The target, a phosphoribosyltransferase from Atribacterota: MGGSQEGTLVERISWDDFAARVQVLLPLLQGWNPDCIVAVNAEGLLLGGLVNRILQKEVRTMGVREEPWEILWEGIGNLQGKRVAMVSGRFLRESTQEKIEAFLKDRGALSVLKMVILGRKGDYSCFPEKTEKTLFPWEEHATR

The starting nanobody: EVQLVESGGGLVQAGGSLRLSCVASGIFMRFVNWAWYRQPPGNERDWVATINRIEDYVADSVKGRFTVSRDNAKNTLYLQMNSLEPEDTATYYCWDFMLRIWGQGTLVTVSS

This is the structural model for those sequences.
Amino acid sequence: MGGSQEGTLVERISWDDFAARVQVLLPLLQGWNPDCIVAVNAEGLLLGGLVNRILQKEVRTMGVREEPWEILWEGIGNLQGKRVAMVSGRFLRESTQEKIEAFLKDRGALSVLKMVILGRKGDYSCFPEKTEKTLFPWEEHATR
Amino acid sequence: EVQLVESGGGLVQAGGSLRLSCVASGIFMRFVNWAWYRQPPGNERDWVATINRIEDYVADSVKGRFTVSRDNAKNTLYLQMNSLEPEDTATYYCWDFMLRIWGQGTLVTVSS
């Protein structure tokens, strides 16, 4: 389980690390002053909900699948002239992020700032140094 | 290996101006998302200014007084600080979001 196989275990993010990283980004996002947050998939809702405790902006949601590309569901509506903060948790391919941005702009979004939890895709990342193999705090079942 | 080095801090009287610089050294990089943060004495680090893909913008507390800019050929980020006030006293840090690297900081002291 844990404890005896150092250096070979899948890397995981602690709740404390996650909170600390969000705190670095939060004032910057608040200063950008989005009109709404678009949360992509369940993990985008986690980040979006957390930052929205402070921003108190409208949150709209969508679910996507990367392969094959498909919008599974969306509650986006009209974004005419809005500054949108798109938040996602999973490591989304750059091409997927472009498709989502195009969809949001087709709905009228003026600009789309892209925030992710993992990886170097997007404009901002909580963990730009981590890969898609990294476990989120809510994903691992540790035996203690 | 990659370093961010801030400079340009010092003691200045209220109403004065300073220009801070942050130079990136090391491996070749595209510096798209940069920011300035500051840490006032005895307080937590606060965001000050950002340049990103979309636009540059500053915190409300410094709007109209501070301007952020960059020189990509020199891998340098600038913070022009005008009309300085004692509450601007802090150590100023440069931050690169893609590398998650802080600089060492440069101290700005504004006397009344």

On the target, the site spans a helical stretch from Arg21 to Trp32, strand residues including Arg83 and Val112 to Lys114, and loop residues from Arg120 to Glu129. Both chains are numbered sequentially, without antibody numbering. Substitutions are always in the nanobody, and the partners they touch belong to the target. All structures and binding effects are predictions and may be mistaken.

The first design combines D56T, F97H and M98Y. Asp56 has no steady partner, Phe97 rests on Leu25, Leu28 and Tyr124, and Met98 lies against Arg120, hydrogen bonding through its backbone. Predicted binding is essentially unchanged, so the starting nanobody remains the current lead. Thr56 also lacks a partner, Tyr98 hydrogen bonds to Arg120, and His97 trades both leucines for a bond to Ser125's backbone. Polar gains may offset lost packing.

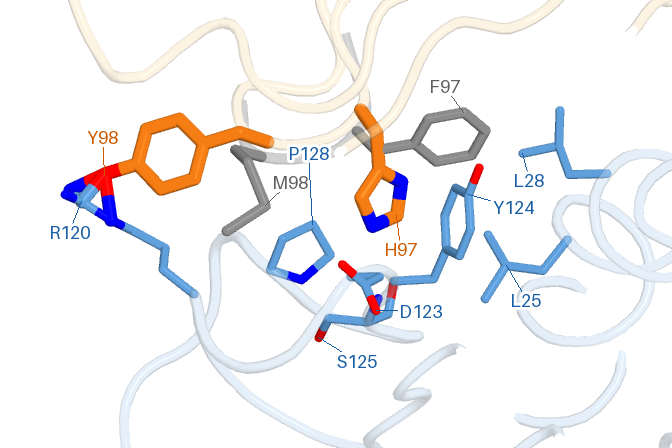
F97H and M98Y near target Leu28, Arg120 and Tyr124, with old side chains gray, new ones orange and target residues blue. In every panel, a dashed line is a polar contact in that particular model; a bond that most other predictions lack is treated as absent in the text.

R53I, I54L and Y57E alter CDR2. Arg53 pairs with Asp123 and bonds to Val112's backbone, and Ile54 touches Leu113. Tyr57 covers Leu28, Gly31 and Trp32 while bonding to Leu28's backbone. Predicted affinity falls sharply. No reliable pose emerges, but losing a salt bridge and putting charge on a nonpolar patch are both plausible causes.

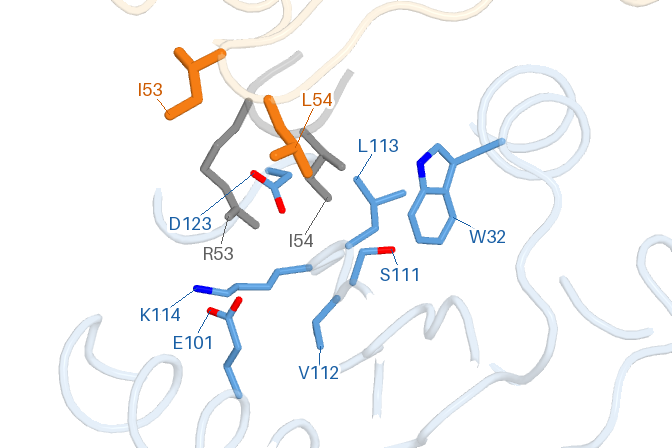
R53I and I54L overlaid on the lead's pose, near target Leu113 and Asp123.

Next come N52Y, Y57F and F97Y. Asn52 hydrogen bonds to Tyr124, while Tyr57 and Phe97 both touch Leu28. This is a much poorer predicted binder, with no dependable placement. Added bulk or the loss of Tyr57's hydroxyl could be responsible.

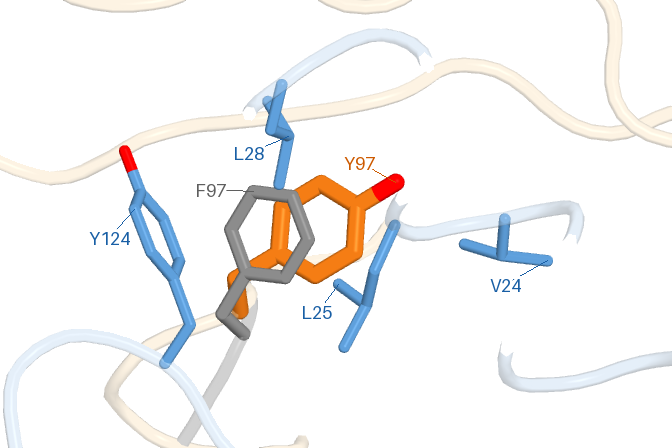
F97Y beside target Val24, Leu25, Leu28 and Tyr124.

N33H, W95I and M98W involve CDR1 and CDR3. Asn33 contacts Asp123 and Tyr124, bonding to the former's backbone. Trp95 grazes Val24, and Met98 lies on Arg120. Predicted affinity rises substantially, making this the current lead. His33 packs on the same pair, Trp98 keeps the packing and backbone bond to Arg120, and Ile95 has no steady contact. The nanobody's Phe97 and Trp102 now reach Val24. A smaller residue at 95 may let them close in, and tryptophan offers arginine a broad face, but the three effects cannot be separated.

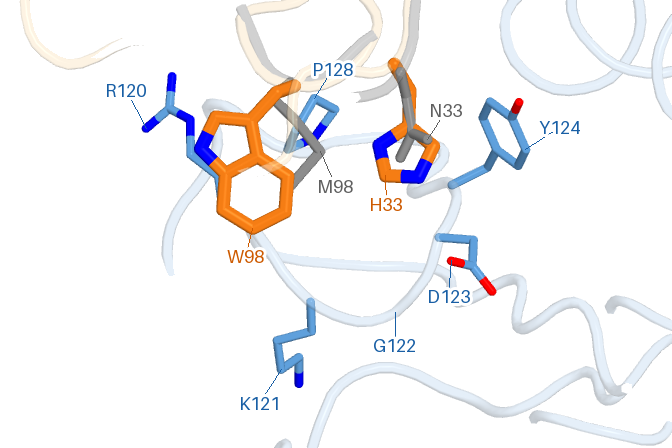
M98W and N33H beside target Arg120, Asp123 and Tyr124.

On this background come I54L and R100N. Ile54 touches Leu113, while Arg100 contacts Pro128, Glu129 and the similarly charged Arg21. Predicted binding is improved, and both substitutions carry into the new lead. Leu54 reaches Trp32 as well as Leu113. Asn100 leaves Arg21, stays on Pro128 and hydrogen bonds to Glu129. Wider nonpolar packing and relief of charge repulsion could each contribute.

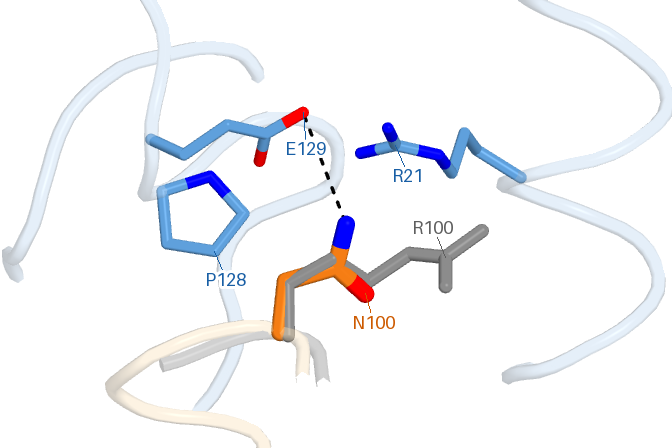
R100N among target Arg21, Pro128 and Glu129.

Y57I and F97L replace two aromatics with aliphatic residues. Tyr57 spans Leu28, Gly31 and Trp32, and Phe97 now spans Val24, Leu25, Leu28 and Tyr124. The design is expected to be a far weaker binder. Ile57 loses Leu28 and its hydrogen bond, Leu97 loses Val24 and Leu25, and Trp98's bond to Arg120 disappears. The smaller side chains probably leave the helix poorly covered.

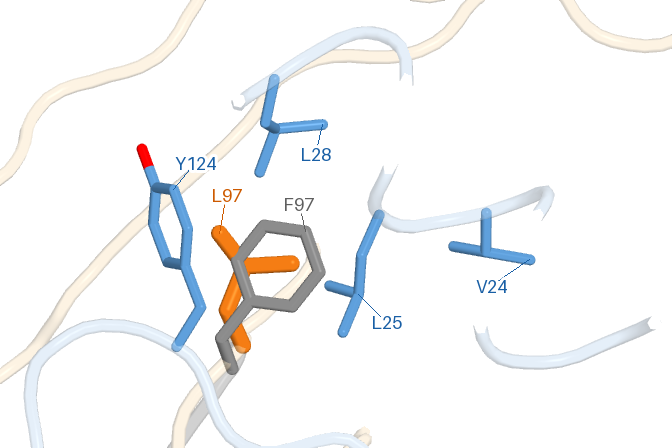
F97L beside target Val24, Leu25, Leu28 and Tyr124.

Another design carries N52M, L54I and Y57F. Asn52 bonds to Tyr124, Leu54 touches Trp32 and Leu113, and Tyr57 bonds to Leu28's backbone. Predicted binding is greatly reduced. Ile54 and Phe57 keep their packing partners, and Met52 lies against Leu113, Asp123 and Tyr124, but both hydrogen bonds are gone. Packing alone apparently cannot replace them.

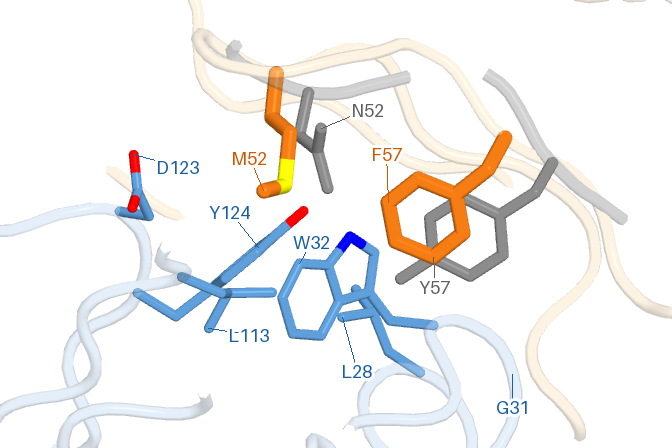
Y57F and N52M near target Leu28, Trp32 and Tyr124.

H33Y, A35L and E55W enlarge three side chains. In the current lead, His33 bonds to Asp123 and touches Tyr124, Ala35 brushes Leu28, and Glu55 rests on Trp32 while pairing with Arg83. Predicted affinity drops steeply. The pose is uncertain, so crowding and the lost salt bridge remain only candidate explanations.

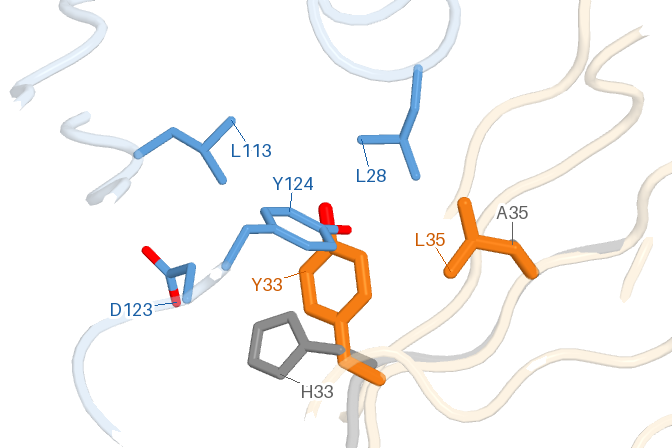
H33Y and A35L overlaid on the lead's pose, near target Leu28, Asp123 and Tyr124.

H33D, N52L and N100R change residues that hydrogen bond to Asp123, Tyr124 and Glu129, respectively. The result is a much poorer predicted binder. No convincing complex forms, perhaps because Asp33 would face Asp123, Leu52 cannot bond through its side chain, and Arg100 restores positive charge near Arg21.

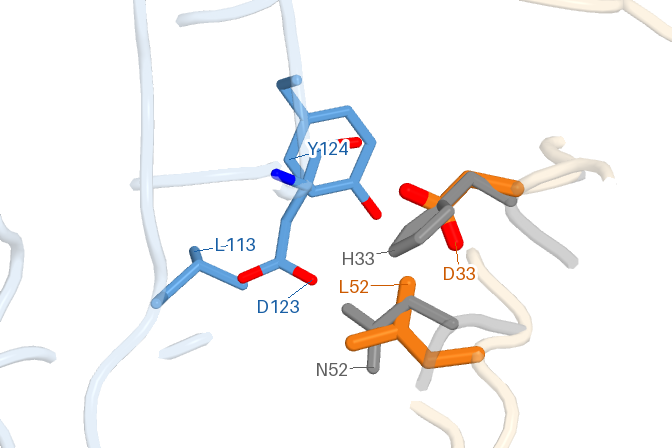
H33D and N52L overlaid on the lead's pose, near target Asp123 and Tyr124.

R53Y is paired with L99I. In the current lead, Arg53 bridges to both Glu101 and Asp123 and bonds to Val112's backbone, despite the nearby positive Lys114. Leu99 only skims Arg120. Predicted affinity falls a long way, and no trustworthy pose is found. Losing two salt bridges seems the likelier cause, though it is not isolated.

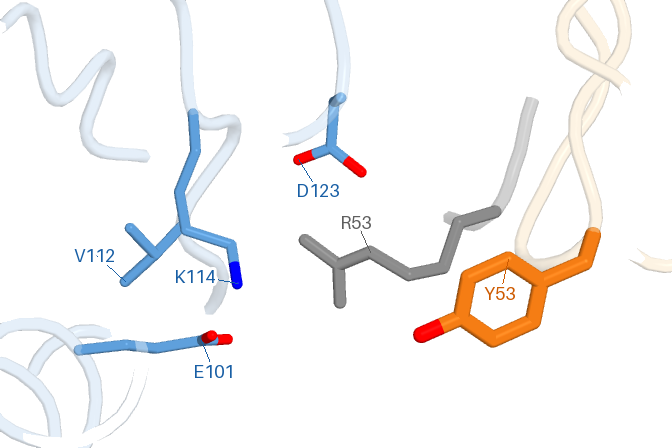
R53Y overlaid on the lead's pose, among target Glu101, Val112, Lys114 and Asp123.

T50K, Y57W and L99V follow. Thr50 and Tyr57 both sit on Leu28, and Leu99 is at the edge of Arg120. Predicted binding is severely reduced, without a clear pose. A charged lysine and a wider ring may both fit poorly around Leu28.

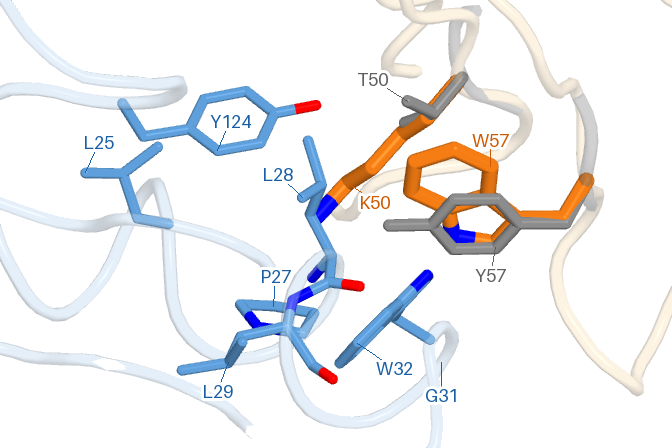
Y57W and T50K overlaid on the lead's pose, near target Leu28, Gly31 and Trp32.

With I51L and N100D, the residues replaced are Ile51, which grazes Tyr124, and Asn100, which touches Pro128 and bonds to Glu129. This design is expected to be a much weaker binder. The pose shifts, neither new residue has a steady partner, and His33 and Phe97 lose Tyr124. Repulsion between Asp100 and Glu129 may help displace the nanobody.

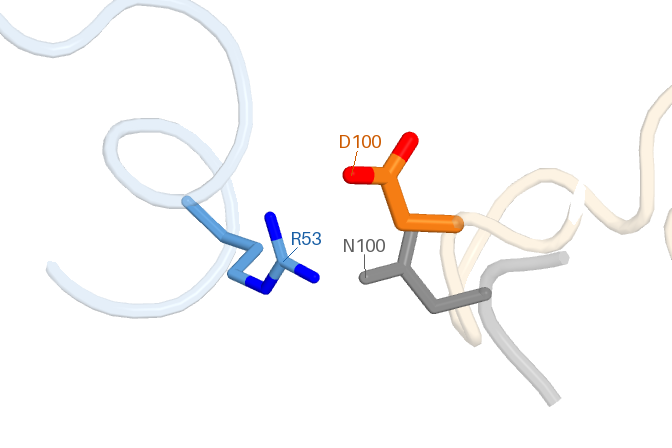
N100D with the lead overlaid on this design's pose, showing target Arg53.

A35Y and Y57W place larger rings at Ala35, which lightly touches Leu28, and Tyr57, which covers Leu28, Gly31 and Trp32. Predicted affinity falls heavily. With no reliable placement, crowding around Leu28 is only an inference.

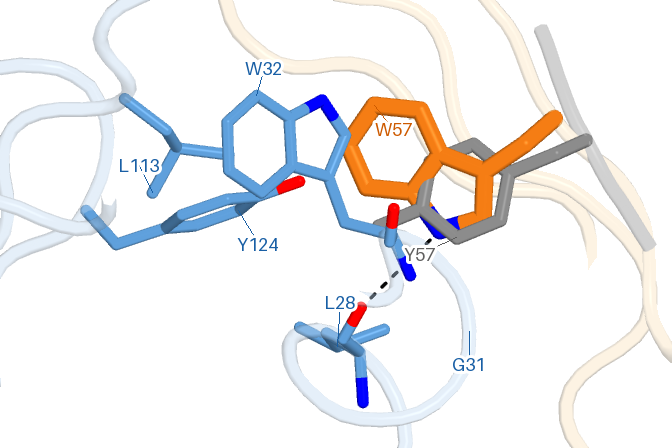
Y57W near target Leu28, Gly31 and Trp32.

H33Y and N100H revisit His33, which contacts Asp123 and Tyr124, and Asn100, which contacts Pro128 and Glu129. Predicted binding is reduced. Tyr33 retains only packing on Asp123, and His100 bonds to Arg21 instead of Glu129. Phe97 loses Tyr124, while the nanobody's Tyr37 and Trp102 no longer pack on Val24. The larger residues may nudge the interface out of register.

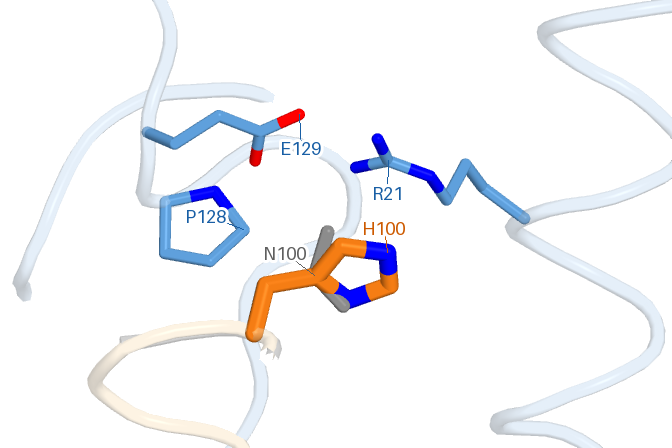
N100H among target Arg21, Pro128 and Glu129.

R53K and E55R act on the charged contacts, Arg53 with Glu101 and Asp123, and Glu55 with Arg83. This is a far poorer predicted binder, with no well-defined pose. Arg55 would face another arginine, and lysine may not reproduce Arg53's several simultaneous bonds.

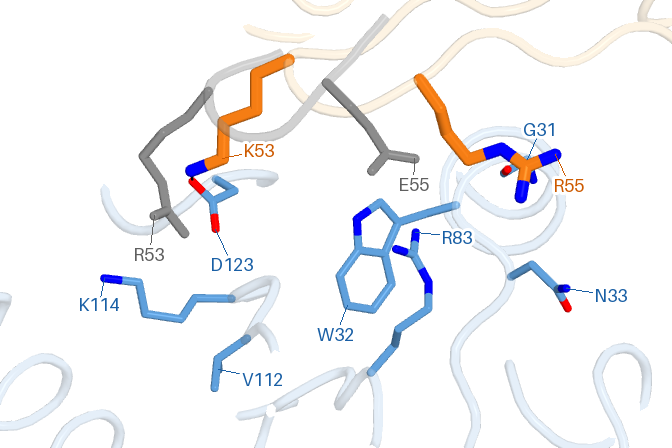
E55R and R53K near target Arg83, Val112 and Asp123.

The best design overall carries N33H, I54L, W95I, M98W and R100N. Its interface is modelled with confidence, and its predicted binding is much improved over the start: EVQLVESGGGLVQAGGSLRLSCVASGIFMRFVHWAWYRQPPGNERDWVATINRLEDYVADSVKGRFTVSRDNAKNTLYLQMNSLEPEDTATYYCIDFWLNIWGQGTLVTVSS

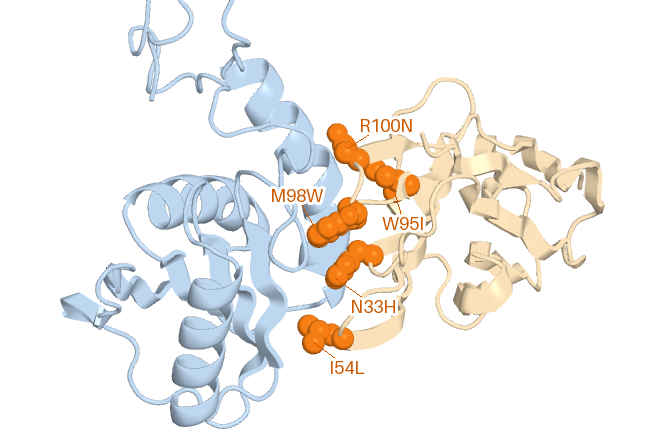
The final complex, with the target pale blue, the nanobody pale orange and the substituted side chains as orange spheres.

The predictions favor broad aromatic coverage of the target's helix. The nanobody's Phe97 and Trp102 meet Val24, Trp47 and Tyr57 cover Leu28 and Gly31, and Tyr37 and Tyr57 bond to the helical backbone. Leucine at 54 suits Trp32 and Leu113. Along the target's loop, the favored set is His33 at Asp123, Asn52 at Tyr124, Trp98 at Arg120 and a small, neutral Asn100 at Glu129, between opposite charges. Arg53 pairs with the target's Glu101 and Asp123, and Glu55 with its Arg83.

Every design that replaces Asn52, Arg53, Glu55 or Tyr57 is a much poorer predicted binder, although none changes just one residue. The predictions therefore favor keeping these four, while avoiding bulk at 35 and 50, tyrosine or aspartate at 33, and either charge at 100.